The target is an ECF family RNA polymerase sigma factor from Polyangiaceae: MSVLPLPRAEFALALMDDPDERVCAAVDPAPETDGAWIAPALAAARLRAMVDAHFDTVWRALRRLGTPPTDLDDCTQQVFLVASRRLDTIQEGSERAFLLRSAVHIAAHAARARRRRREVPESEDHDLPLQMDPAPRPDEIVEQKRNLALLDELLATLPDDLRTVLVLFELEELSTQEIAVVLKVPMGTVASRLRRAREAFARAAARHAARTPGGRS

The starting nanobody, numbered sequentially like the target: QVQLVESGGSLVQPGGSLRLSCAASGRTLLIYTVGWFRQAPGKEREFVAAISSLSGTTNYADSAKGRFTLSRDNTKNTVYLQMNSLKPDDTAVYYCAARLLGTGGPNEELYDYWGQGTQVTVSS

Structure prediction before any mutation:
């Protein structure tokens, strides 16, 4: 495992309301504890298995929840770092749900921090070469990348609470009951948000289709 | 909202091939997962295959693997089911169905929109 502990140099991520306390309620209120003894080899094996099984899921979920491309690797590592600290609280078979809950919280915390800081990046990341090599690959690969970029664009048009429910239900396939637990909202709230999210997403797709009158590449 | 029309069903001999089409109007299929289901006389409707929204990942029932191939043409707003090595057991009415986003699976209840069906008959 190449995940490093959270750097103390994260002082630059302090919230506007907190002087130098980067402590935010980004993670479930369960307190961190170092007191529980766990055989190190068993804990390391379980964490490695979680990373192997769920890294891509967590990375894609963070992307779909609006995490900027430049932060995706770091935020993904933070999700697994949280899991490493709380491994003894994660029930067998609940690893994916825990990781997705952590991803939601980390994405929300990062989005809030960006809003508080005016979100004025030093360099506009305009020419980040998505593919780096525009040389034609098989047409299917180019089209798949274009379609995934479209998904991100359409999701970005949704308010955060609608986007989150849509991502968790339609793309990560959580039940409405599981989503209610992850987000700590009533099931009725999940249902109403999902209905609105589906309609908003379909409207965004229709507007996009009206703007692109059939160009190929 | 989205309206689906199947076409391409016909009578074919065993071992033959057939391509079914599911054309959509009203909304782009790009953001919809499209599934194919079939119902033989006297039997319950069963899952055949699905192609996921956006990514195009495909999922096939065991009875279809190796013989059937799904593809999508977003410019024609159409999904195709290429059926090869057809057997009499493939005789059924074939339906296409769509759901917003999601992944392609066998649960009919998750598909919101359905076509009217197209008859495929495989007999000598």
């Amino acid at each position: 495992m190449s995940v490093l502990p959270l750097p103390r140099a994260e002082f630059a991520l302090a919230l506007m309301d907190d002087p130098d306390e980067r402590v935010c309620a980004a993670v479930d209120p369960a307190p961190e504890t170092d007191g529980a003894w766990i055989a190190p080899a068993l804990a390391a094996a379980r964490l490695r298995a979680m990373v192997d099984a769920h890294f891509d899921t967590v990375w894609r979920a963070l992307r779909r929840l609006g995490t900027p491309p430049t932060d995706l690797d770091d935020c993904t590592q933070q999700v697994f770092l949280v899991a490493s600290r709380r491994l003894d609280t994660i029930q067998e078979g609940s690893e994916r749900a825990f990781l997705l809950r952590s991803a939601v919280h980390i994405a929300a915390h990062a989005a809030r921090a960006r809003r508080r800081r005016r979100e004025v990046p030093e360099s506009e990341d305009h020419d980040l070469p998505l593919q780096m090599d525009p040389a034609p690959r098989p047409d299917e690969i180019v089209e798949q990348k274009r379609n995934l970029a479209l998904l991100d664009e359409l999701l970005a048009t949704l308010p955060d609470d609608l986007r989150t429910v849509l991502v968790l239900f339609e793309l990560e396939e959580l039940s409405t009951q599981e989503i209610a637990v992850v987000l700590k909202v009533p099931m009725g709230t999940v249902a109403s948000r999902l209905r609105r999210a589906r309609e908003a997403f379909a409207r965004a797709a229709a507007r996009h289709a009206a703007r692109t009158p059939g160009g190929r590449s | 909202q989205v309206q689906l029309v199947e076409s391409g069903g016909s009578l074919v001999q065993p071992g033959g091939s057939l391509r079914l089409s599911c054309a959509a109007s009203g909304r782009t299929l790009l953001i919809y997962t499209v599934g194919w289901f079939r119902q033989a006389p006297g039997k319950e409707r069963e899952f055949v295959a699905a192609i996921s929204s956006l990514s195009g990942t495909t999922n096939y029932a065991d009875s279809a693997k190796g013989r059937f191939t799904l593809s999508r043409d977003n410019t024609k707003n159409t999904v195709y089911l290429q059926m090869n090595s057809l057997k009499p057991d493939d005789t059924a009415v074939y339906y296409c169905a769509a759901r917003l986003l999601g992944t392609g699976g066998p649960n009919e209840e998750l598909y919101d929109y359905w076509g009217q069906g197209t008859q495929v008959t495989v007999s000598s």

All structures and binding effects here are computed, and none is measured.

True or false: T103R, in the binder's CDR3, would bind more tightly than the template (the best design so far, here the starting nanobody)?

Prediction: False, it would underperform. T103 hydrogen-bonds to the target's E173. Arginine might seem a natural partner for that glutamate, but the mutant has no reliable binding pose, which suggests that a short polar side chain fits better.

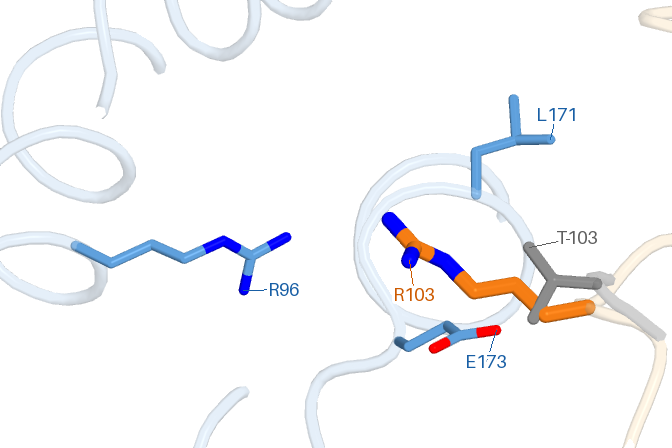
T103R laid onto the template's pose, with the old side chain gray, the new one orange, and target R96, L171 and E173 blue. Here and below, any dashes link polar atoms that lie close in one sampled model; some don't hold up in repeat predictions, and the text doesn't count them.

Which binds more tightly, the CDR3 mutant L101F or the template?

Prediction: The template does. Its L101 nestles among target L151, L166, E170, L171 and F201. Phenylalanine keeps the hydrophobic character, yet the binder's placement becomes uncertain, so shape probably matters too.

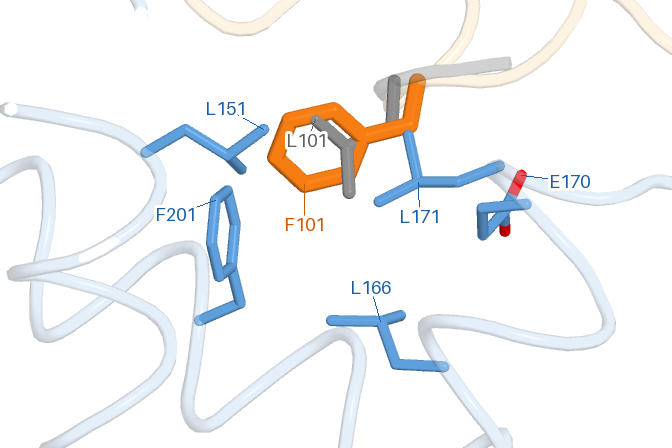
L101F overlaid on the template's pose, among target L151, L166, E170, L171 and F201.

How does L30F, in CDR1, compare with the template in affinity?

Prediction: It matches the template closely, and L30 stays. Leucine only grazes target N147 and L150, whereas phenylalanine rests against both. The pose shifts and binder L100 reaches target A202, but the added contact brings no clear benefit.

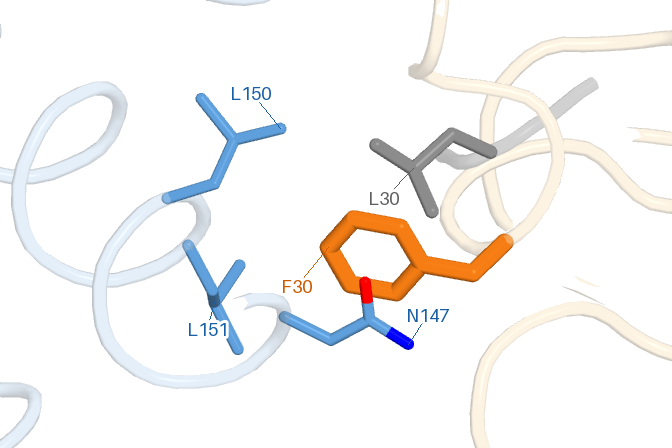
L30F beside target N147, L150 and L151.

True or false: the CDR3 substitution L100E would improve on the template's binding?

Prediction: False, it would weaken binding. L100 lies against target R198 and F201. Glutamate could in principle pair with the arginine, but no dependable pose emerges, perhaps because leucine's nonpolar surface is lost.

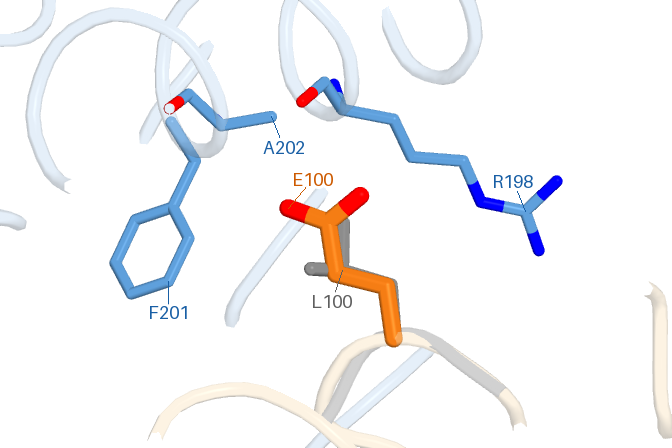
L100E laid onto the template's pose, near target R198, F201 and A202.

Compare the CDR1 mutant R27W with the template: which holds the target more tightly?

Prediction: The template does. R27 only brushes target E199 and A202. Tryptophan offers more surface to bury, but it removes a positive charge near a glutamate, and the mutant cannot be placed with confidence.

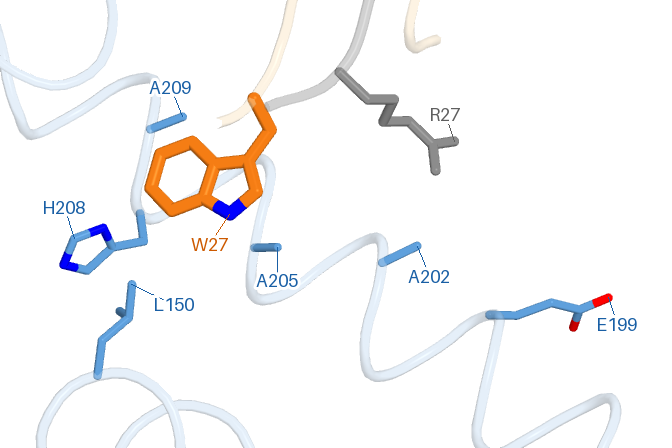
R27W with target residues including E199, A202, A205 and H208.

How does the smaller ring of R27H fare against the template?

Prediction: It falls short. Arginine's light touch on target E199 and A202 again gives way to an uncertain pose. Histidine is mostly uncharged at neutral pH, so both mutants may be missing arginine's charge or flexibility.

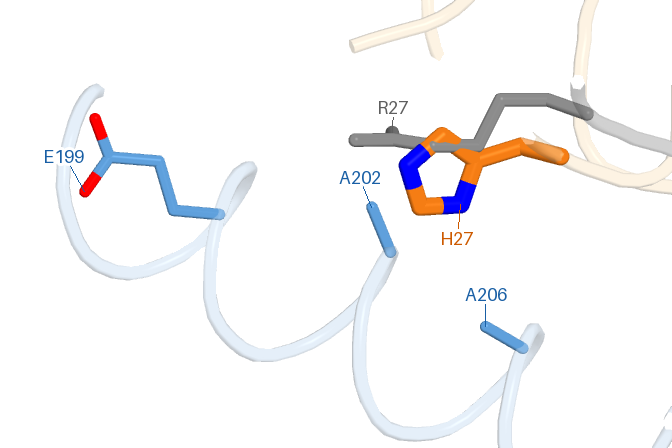
R27H near target E199, A202 and A206.

True or false: L54Q, in CDR2, would outperform the template?

Prediction: False, it would do far worse. L54 presses against target N147 and L151, and its backbone hydrogen-bonds to N147. Glutamine yields no convincing pose, plausibly because a polar amide is a poor partner for L151.

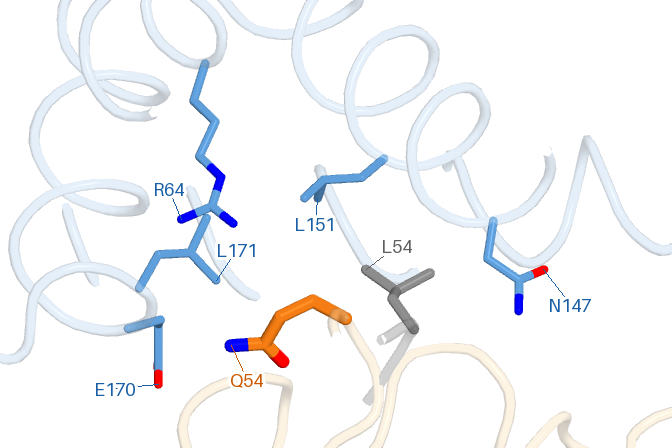
L54Q overlaid on the template's pose, with target residues including N147 and L151.

Which is the tighter binder, the CDR3 mutant L101Y or the template?

Prediction: The template, by a wide margin. Leucine's fit among target L151, L166, L171 and F201 is replaced by no clear arrangement. Tyrosine probably adds the cost of burying a hydroxyl to that of accommodating a ring.

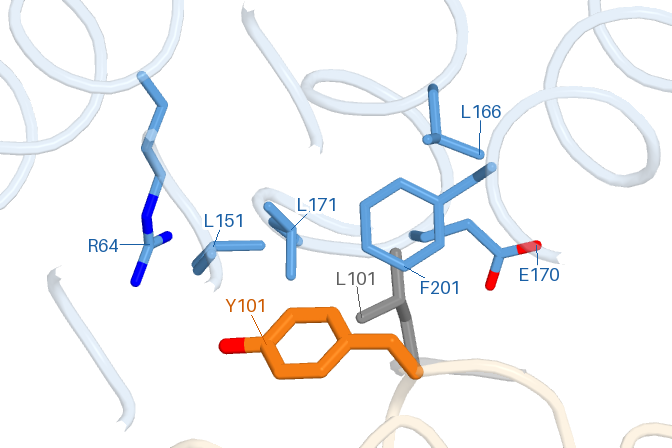
L101Y laid onto the template's pose, with target residues including L151, L166, L171 and F201.

How does L101G, which removes that side chain, compare with the template?

Prediction: It falls far short. Glycine has nothing to fill the hydrophobic space that leucine occupies and may also loosen CDR3. The model finds no trustworthy pose.

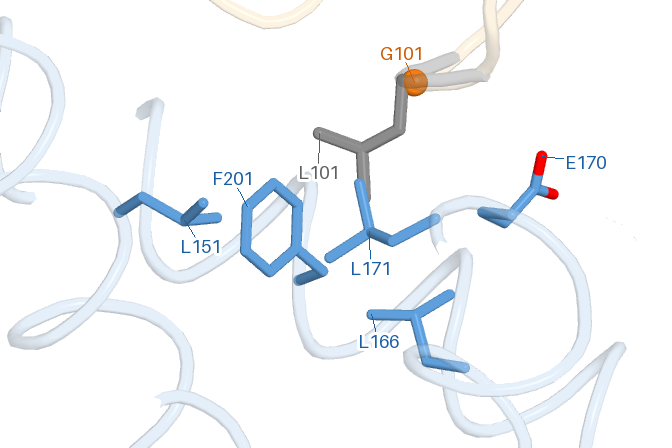
L101G overlaid on the template's pose, among target L151, L166, E170, L171 and F201.

True or false: the CDR2 mutant L54D would bind better than the template?

Prediction: False, it would bind much more weakly. Where leucine covers target N147 and L151, aspartate leaves the pose unresolved. Together with glutamine, this points to a site that prefers a nonpolar side chain.

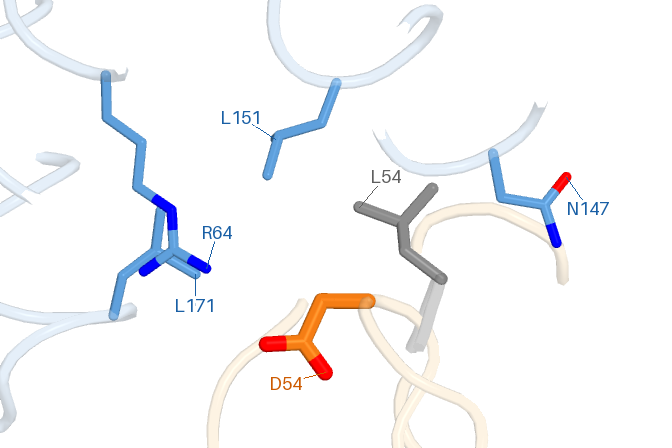
L54D laid onto the template's pose, near target R64, N147, L151 and L171.

Between L101K in CDR3 and the template, which binds more tightly?

Prediction: The template, by far. Although target E170 borders this site, leucine's other neighbours are hydrophobic, and the lysine mutant has no reliable placement. Burying a charge likely costs more than a salt bridge could repay.

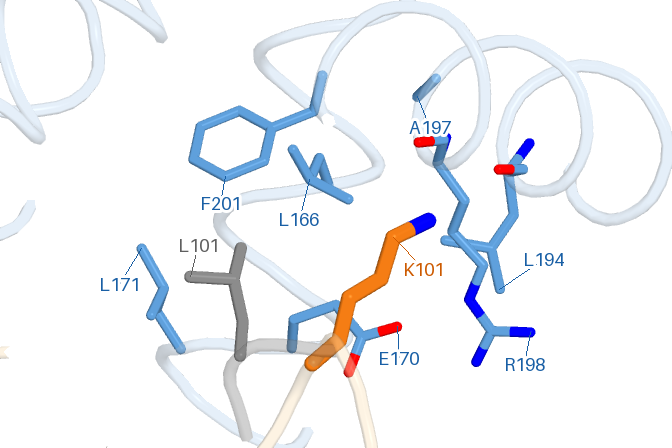
L101K overlaid on the template's pose, with target residues including L166, E170, L171 and F201.

How does the CDR1 substitution R27K compare with the template in affinity?

Prediction: It outperforms the template and takes its place. The pose shifts, and lysine makes no lasting target contact where arginine skims E199 and A202, so the contacts do not explain the gain. Unlike tryptophan and histidine, lysine does preserve a flexible, positive side chain.

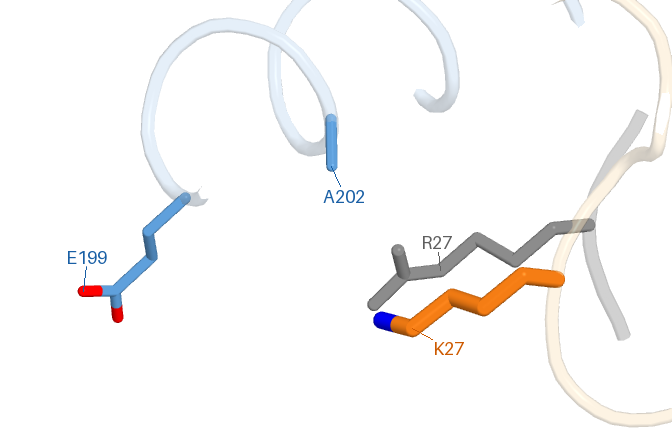
R27K with target E199 and A202.

True or false: adding L54F in CDR2 would improve on the template that now carries K27?

Prediction: True, by a large margin, and this mutant becomes the template. Leucine here contacts target N147, L150 and L151; phenylalanine keeps these and extends to L154 and F201. Binder L30 settles against target N147, and binder T103 against L171.

The backbone hydrogen bond to N147 is lost, as is binder I31's contact with target A202. Fuller coverage of the hydrophobic patch seems to outweigh both, in keeping with the poor showing of glutamine and aspartate.

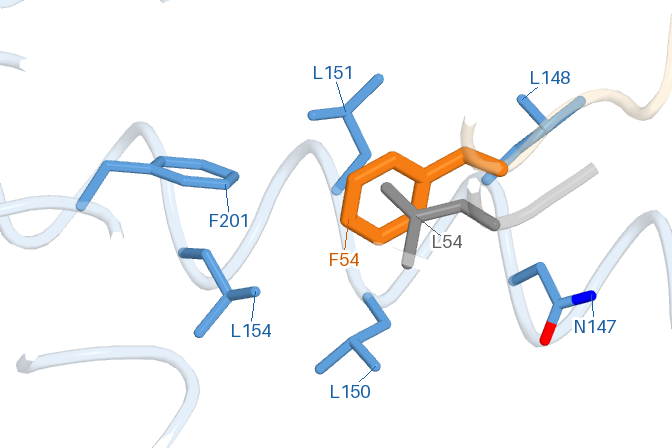
L54F among target N147, L148, L150, L151, L154 and F201.

Which binds more tightly, the CDR1 mutant L30I or the template with K27 and F54?

Prediction: The mutant, which is carried forward. Leucine rests on target N147, while isoleucine also reaches L150. Binder T28 and I31 gain contacts with target A205 and A202 respectively, and F54's backbone recovers the hydrogen bond to N147. Binder L100 and T103 lose their packing against target F201 and L171.

Isoleucine's branch near the backbone may seat the loop better. Reaching L150 is unlikely to be the whole story, since phenylalanine does so on the starting template without benefit.

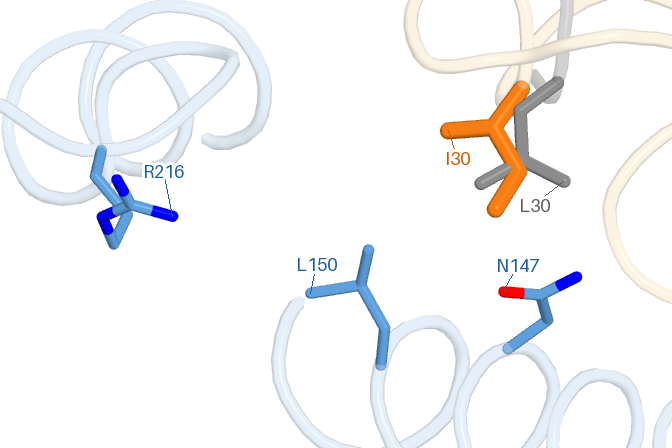
L30I with target N147, L150 and R216.

How does I30T, at the same position, compare with this template?

Prediction: It falls short, so I30 stays. Threonine loses target L150 and only grazes N147. The neighbouring contacts gained and lost with isoleucine revert, and a new salt bridge from binder D112 to target R198 does not make up the difference. Threonine also branches near the backbone, so isoleucine's larger nonpolar surface probably matters.

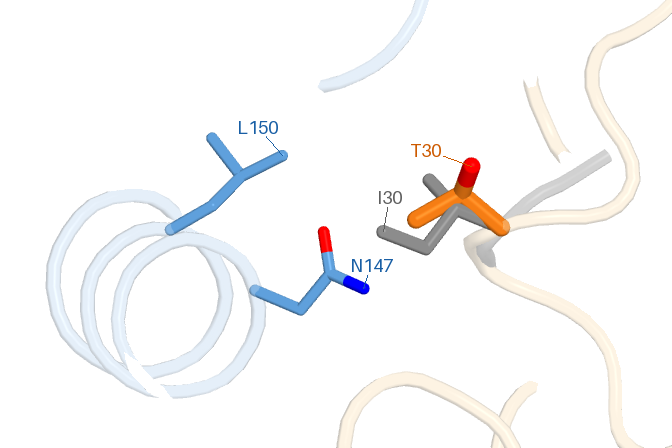
I30T beside target N147 and L150.

The best design combines R27K, L30I and L54F, and is predicted to bind far better than the start, with a confidently modelled interface: QVQLVESGGSLVQPGGSLRLSCAASGKTLIIYTVGWFRQAPGKEREFVAAISSFSGTTNYADSAKGRFTLSRDNTKNTVYLQMNSLKPDDTAVYYCAARLLGTGGPNEELYDYWGQGTQVTVSS

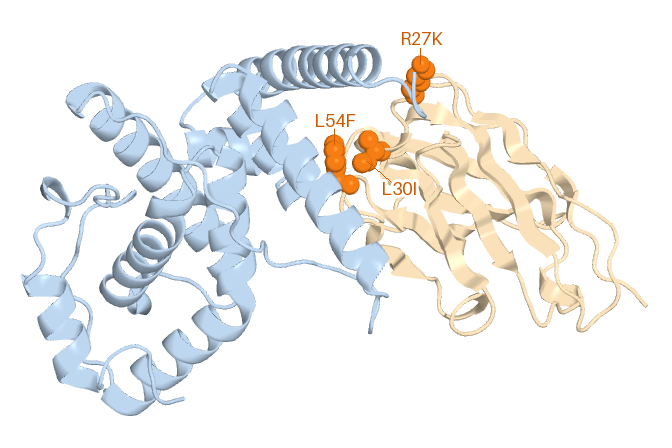
The final complex, with the target pale blue, the binder pale orange and the substituted side chains as orange spheres.

The predictions favor well-fitted hydrophobic side chains against this target's helices. Binder position 54 does best with phenylalanine, spanning target L150, L151, L154 and F201. Position 101 prefers leucine against L166, L171 and F201, and position 30 isoleucine against N147 and L150. Binder I31 and L100 add packing on F201 and R198 respectively.

Polar contacts complete the modelled interface: binder R99 forms a salt bridge with target E170, binder G102 hydrogen-bonds to that residue's backbone, and binder T103 to target E173. At peripheral position 27, lysine is favored.

The predictions argue against polar or charged replacements at 30, 54, 100 and 101, rings at 27 and 101, glycine at 101, and arginine at 103. An opposite charge nearby on the target is not reason enough to give up a side chain that already fits.